# Minibinder interface design against a DNA repair protein

The target is a DNA repair protein, or possibly one domain of it: MTDLFSPAPMDNILPYDGQVHDLGLVIDYPSPLFYNLVTELPWQADVVTLCGKTHTTTRQIVWMGDEGIDYRYAGHVRQTIPWTNTILSIKQHVEQQLSDIGIEASFNSCLLNYYPSGDDGMGYHADDEPELGAQPLIASLSLGATRKFVFKHKKTQDKVALNLESGQLIVMRGDTQTFWKHSIPKTKKVTEGRISLTFRRILTL

Starting binder: NDEANDPNTPAGRERRRKRREYRKMLRKLYAEFQAAVAQGLSKRQQRQFDRQFEELFKRYKAEVGDGAGDAQ

Predicted structure:
Amino acid sequence: MTDLFSPAPMDNILPYDGQVHDLGLVIDYPSPLFYNLVTELPWQADVVTLCGKTHTTTRQIVWMGDEGIDYRYAGHVRQTIPWTNTILSIKQHVEQQLSDIGIEASFNSCLLNYYPSGDDGMGYHADDEPELGAQPLIASLSLGATRKFVFKHKKTQDKVALNLESGQLIVMRGDTQTFWKHSIPKTKKVTEGRISLTFRRILTL
Amino acid sequence: NDEANDPNTPAGRERRRKRREYRKMLRKLYAEFQAAVAQGLSKRQQRQFDRQFEELFKRYKAEVGDGAGDAQ
């Protein structure tokens, strides 16, 4: 409960069991930034191991982070590259946007996903790896095509959907990853590409 | 990397050349955009830059991105 001397929290998009806030459009010129990132970053196909078999996707990734940030994912070691000046500036801007609404964040990693078209998506998952801790604070910035983003509760199956636009920032915190999964459904209605920048803090030992 | 596919085909070499040229043009356009923002970008200039980025990227994707398995 917010007291008289605290900032009022932003409205929660989730009805229960987590907190997700929509900070709106926070990038002044999202279109030039999108095209710059698509052409400048060293995109690699994502590699997923399921049932002992390795698959590659048309979705592309870049993993950035502070020196020494690595983790093992699905039997695969993912190494970060150093921050580019552009992505570091975006990180600092996102941290400031969160600070302005009373959420303190210190991100040390960014996973960038490039979806070349609506033929690319991501199935339901939670960002619940042990390296993220019990209640991870995760900021997701969208650039490019507007895409549907769906939360689904792990037990009740309740759904909450957003249409994430170019320059839109959302933040997930509290118990969100414990109780909800999220997805970006494929759609033939979208032919243009989208980038997500997902800022997280990877815990170090 | 340029040698990852190991093709010395004329088509492979031309594709790599075009990729380098389009990346150079996009870098230059982005630098011009950033300079214009620093000097006070008008809404007309913004629309002009958005159009230029979109057109240049469409050409890049058409001439370079249709190659097999090369997303970079």

Every structure and outcome here is a computed prediction, and none is a measurement.

1. With leucine in place of Gln46 and asparagine in place of Asp66, the binder ranks better than the start. Leu46, in the second helix, keeps glutamine's contact with target Tyr29, and its nonpolar side chain may suit that ring better. Asn66, in the tail loop, reaches target Pro116, where aspartate had no steady partner. Either swap could be responsible, and both carry forward.

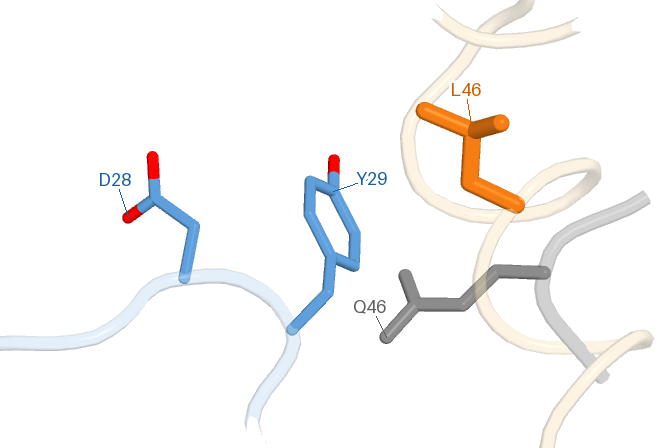
Leucine (orange) in place of binder Gln46 (gray), with target Asp28 and Tyr29 (blue). Each close-up shows one of several predicted models, with close polar atoms joined by dashes; the discussion ignores those that don't recur across predictions.

2. Methionine in place of Leu26, together with proline in place of Ala68, is predicted to boost binding further. In the first helix, Leu26 lay against target Thr39, while the longer, flexible methionine spans both Thr39 and Tyr35. Pro68 only grazes the target, as alanine did, but may stiffen the tail. The binder shifts, bringing its Tyr30 against target Leu33 and its Arg23 against target Glu40. Both swaps join the best design so far.

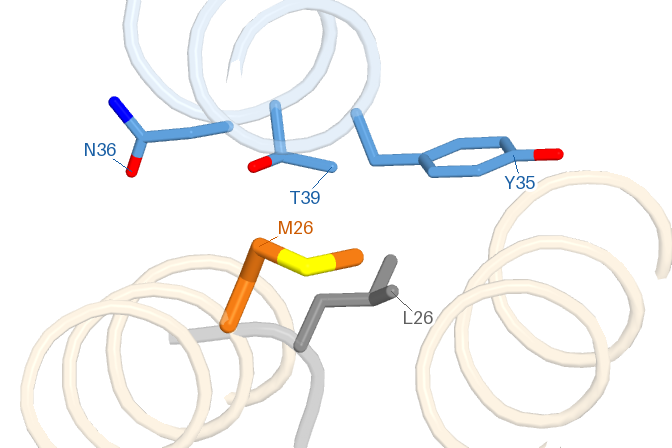
Methionine in place of binder Leu26, with target Tyr35, Asn36 and Thr39.

3. A variant with asparagine in place of Arg27, tyrosine in place of Phe33 and alanine in place of Phe57 ranks far worse than the best design so far. Asn27 trades a salt bridge with target Glu40 for a hydrogen bond to target Asn36. Tyr33 loses target Tyr29, and the small Ala57 no longer reaches target Val38. Lost charge pairing and thinner nonpolar packing may both contribute.

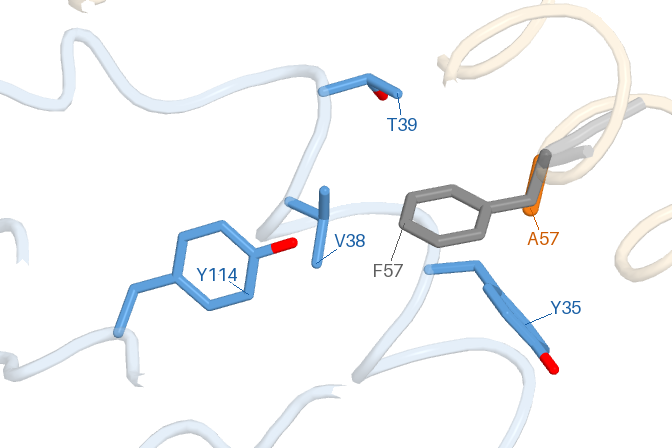
Alanine in place of binder Phe57, with target Tyr35, Val38, Thr39 and Tyr114.

4. Methionine in place of Arg27 and tyrosine in place of Leu46 leave predicted binding about the same. Uncharged Met27 gives up the salt bridge to target Glu40, while the broader Tyr46 covers target Pro32 as well as Tyr29. The added packing may offset the loss, or the bridge may matter little. Neither swap is kept.

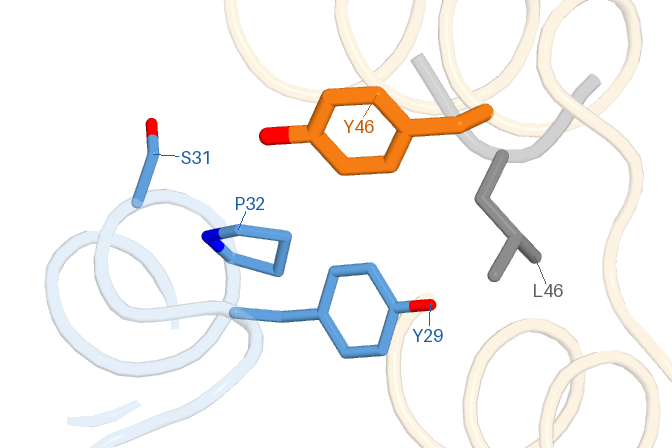
Tyrosine in place of binder Leu46, with target Tyr29, Ser31 and Pro32.

5. Putting tyrosine in place of Arg23 and glutamate in place of Phe53 is expected to hurt badly. Phe53, in the second helix, rested on the rings of target Pro32 and Tyr35, but glutamate finds no lasting contact, probably because its charge suits that surface poorly. The binder adopts a different pose, with Tyr23 away from target Glu40 and against target Phe34, Tyr35, Val38 and Tyr114. These new contacts do not make up the difference.

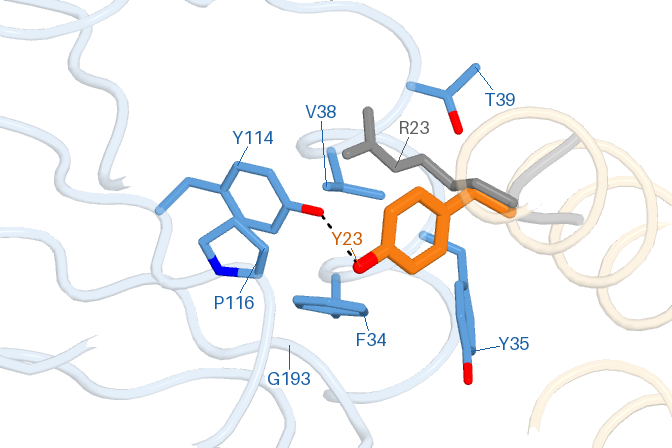
Tyrosine in place of binder Arg23, with the old binder laid onto the new pose near target Phe34, Tyr35, Val38 and Tyr114.

6. With leucine in place of Tyr60 and glutamate in place of Asn66, the ranking hardly moves. The smaller Leu60 only brushes target Thr39, on which tyrosine rested. Glu66 hydrogen-bonds to target Tyr114, replacing asparagine's contacts with target Gln60 and Pro116. Gains and losses may roughly cancel, and the best design so far stands.

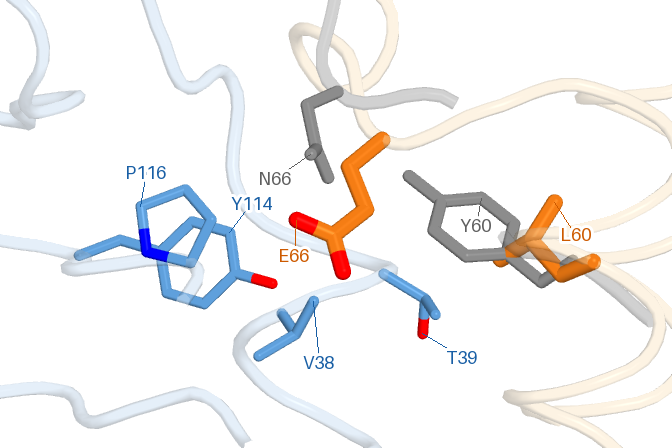
Glutamate in place of binder Asn66 and leucine in place of binder Tyr60, with target Val38, Thr39, Tyr114 and Pro116.

7. Tyrosine in place of Met26 and phenylalanine in place of Tyr60 are predicted to diminish binding sharply. Both keep their target partners, Tyr35 and Thr39 for position 26 and Thr39 for position 60, so these contacts do not explain the drop. Elsewhere, binder Glu54 leaves target Tyr35, and binder Asn66 loses its backbone hydrogen bond with target Gln60. A rigid ring at 26 might disturb the fit where methionine can bend.

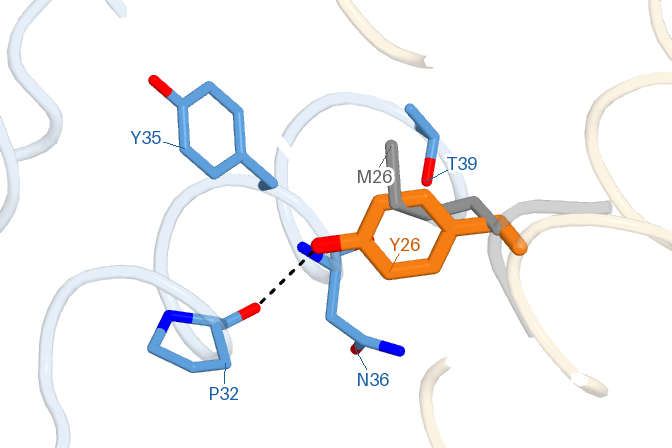
Tyrosine in place of binder Met26, with target Pro32, Tyr35, Asn36 and Thr39.

8. The variant with lysine in place of Phe53 and serine in place of Asn66 ranks much worse. It cannot be placed reliably on the target, so its contacts are unknown. Replacing the ring that covered target Pro32 and Tyr35 with a charged side chain is a plausible cause, though serine may also weaken the tail's hold on target Pro116.

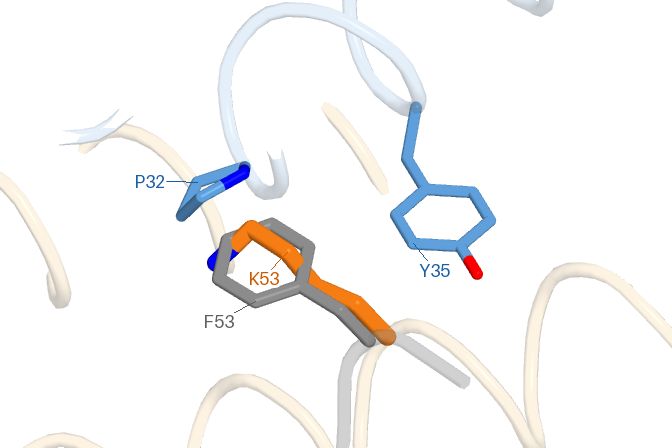
Lysine in place of binder Phe53, with target Pro32 and Tyr35.

9. Serine in place of Tyr30, paired with glutamine in place of Tyr60, is expected to hurt greatly. Tyr30 stretched from the first helix across target Pro32, Leu33 and Asn36, whereas serine offers only a hydrogen bond to Asn36. The new glutamine scarcely reaches target Thr39. The binder also shifts, losing its Asn66 contacts and bringing its Glu54 near the like charge of target Glu192. Polar side chains seem a poor substitute for this aromatic packing.

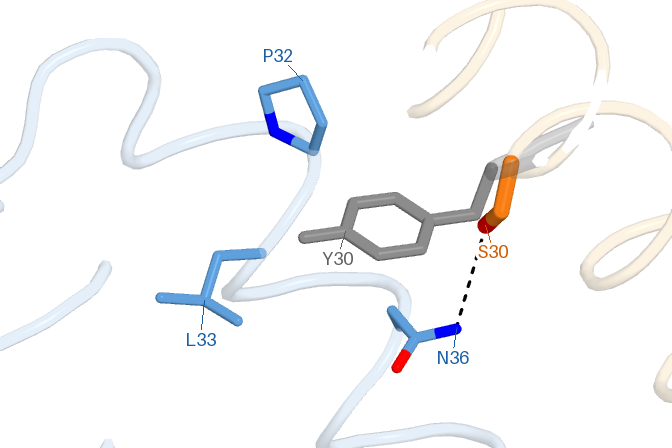
Serine in place of binder Tyr30, with target Pro32, Leu33 and Asn36.

10. With tyrosine in place of Met26 and isoleucine in place of Leu46, predicted binding diminishes steeply. Isoleucine branches closer to the backbone than leucine and only skims target Tyr29. Tyr26 retains target Tyr35 and Thr39, but binder Glu54 again loses Tyr35, and binder Tyr30 loses target Leu33. The parallel with variant 7 casts suspicion on Tyr26, although that swap is never made alone.

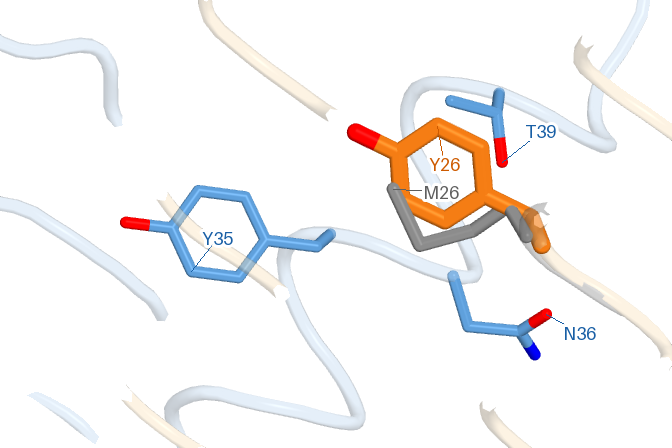
Tyrosine in place of binder Met26, with target Tyr35, Asn36 and Thr39.

11. Combining methionine in place of Arg27, leucine in place of Lys43 and leucine in place of Tyr60 ranks worse. The salt bridge to target Glu40 disappears and position 60 loosens from target Thr39, while position 43 stays at the fringe of target Tyr29. Met27 and Leu60 are each tolerated in variants 4 and 6, so small losses may be adding up without compensation. A cost from Leu43 is also possible.

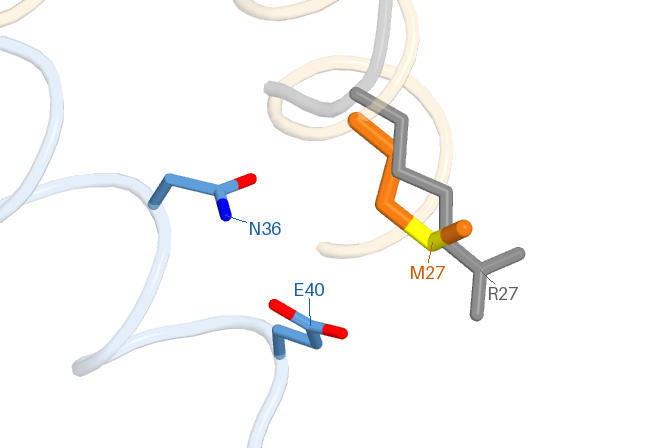
Methionine in place of binder Arg27, with target Asn36 and Glu40.

12. Valine in place of Met26 and tyrosine in place of Glu54 are expected to make little difference. The shorter Val26 holds target Thr39 but loses Tyr35, and Tyr54 meets that same target tyrosine more lightly than glutamate did. In a shifted pose, binder Tyr22 and Arg23 settle on target Thr39, which may compensate. Neither swap carries forward.

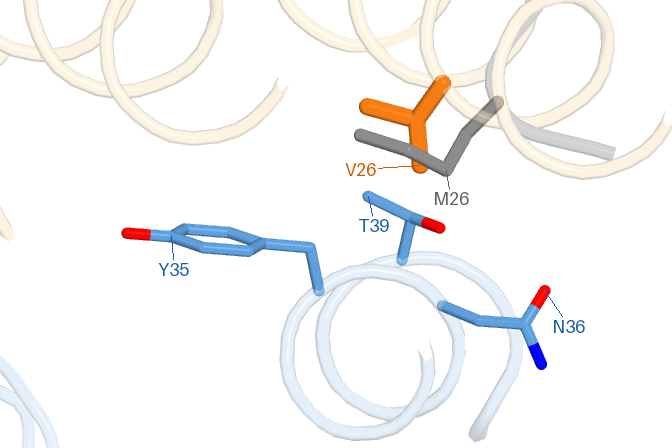
Valine in place of binder Met26, with target Tyr35, Asn36 and Thr39.

13. Leucine in place of Phe33, with histidine in place of Phe53, is predicted to diminish binding. The new leucine keeps target Pro32 but falls short of target Tyr29. His53 still lies on target Pro32 and Tyr35, though its more polar ring may be costlier to bury. The two effects cannot be separated.

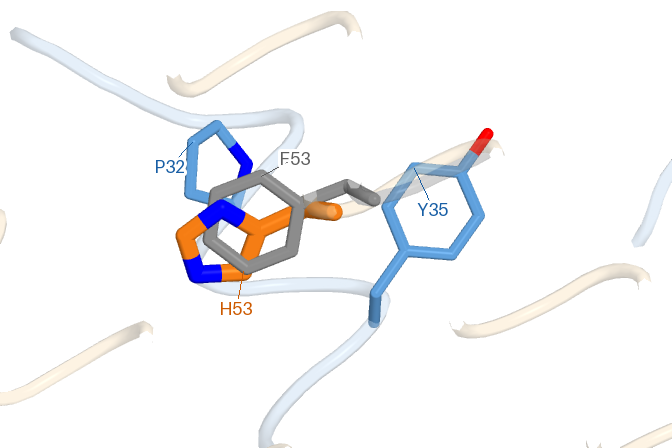
Histidine in place of binder Phe53, with target Pro32 and Tyr35.

14. With aspartate in place of Phe53, glutamate in place of Pro68 and asparagine in place of Gly69, the binder ranks far worse. No dependable bound arrangement emerges. As in variants 5 and 8, a charge replaces the nonpolar cover over target Pro32 and Tyr35. The tail may suffer too, since Gly69 made backbone hydrogen bonds with target Trp43 and Gln44 that could rely on glycine's flexibility.

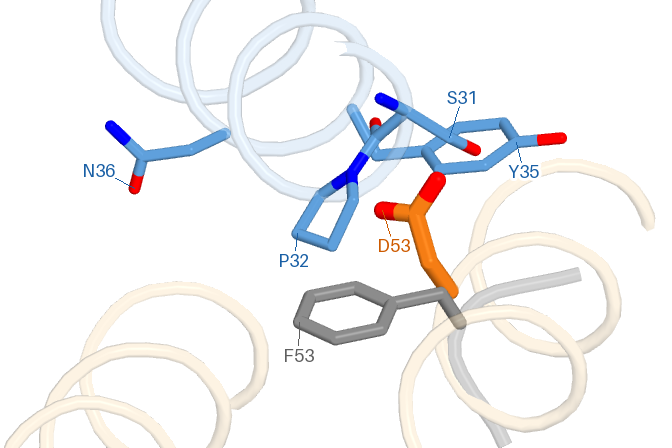
Aspartate in place of binder Phe53, with the variant laid onto the earlier design's pose beside target Ser31, Pro32, Tyr35 and Asn36.

15. Glutamate in place of Asp50, methionine in place of Phe53 and aspartate in place of Asn66 are together expected to help. One carbon longer than aspartate, Glu50 reaches target Pro32 from a position that had no steady contact. Met53 preserves the packing on target Pro32 and Tyr35, suggesting that nonpolar character matters more here than a ring. Asp66 keeps target Pro116 and hydrogen-bonds to target Tyr114 instead of Gln60. No single swap can take the credit, and all three are kept.

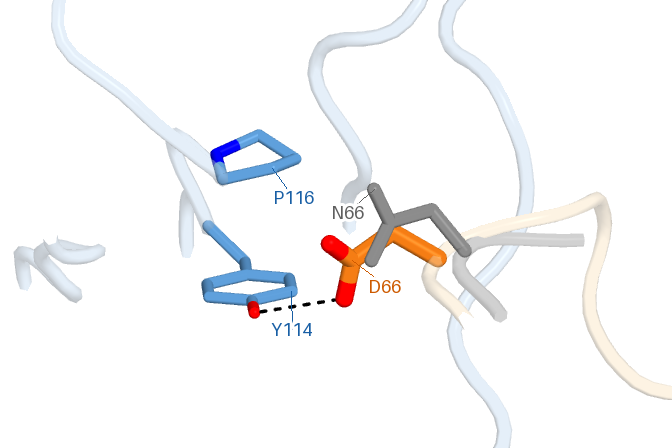
Aspartate in place of binder Asn66, with target Tyr114 and Pro116.

Variant 15 is the best overall, ranking far better than the start with a confidently predicted interface. It carries Met26, Leu46, Glu50, Met53 and Pro68, while position 66 returns to its original aspartate.

Final binder: NDEANDPNTPAGRERRRKRREYRKMMRKLYAEFQAAVAQGLSKRQLRQFERQMEELFKRYKAEVGDGPGDAQ

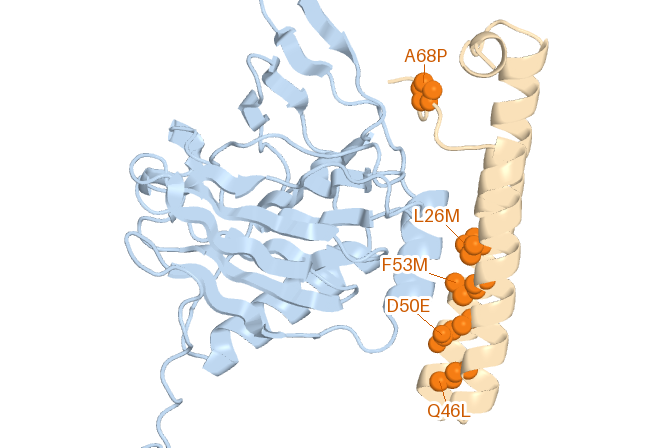
The final complex, with the target pale blue, the binder pale orange and side chains that differ from the start as orange spheres.

Against this target, the predictions favor two helices that lay largely nonpolar side chains over target Tyr29, Pro32, Tyr35, Val38 and Thr39. On the binder, that means methionine or phenylalanine at 53, methionine or perhaps valine at 26, leucine or tyrosine at 46, and retaining Tyr30, Phe33 and Phe57. Around this core, the best model pairs binder Arg23 and Arg27 with target Glu40, although Arg27 appears replaceable in some settings. Its tail is held by hydrogen bonds from Asp66 to target Tyr114 and from the Gly69 backbone to target Trp43.

The predictions most consistently disfavor a charge at binder position 53 and tyrosine at 26. Smaller side chains at 30, 33 or 57 also accompany worse rankings. Because every variant combines swaps, each of these preferences remains an inference.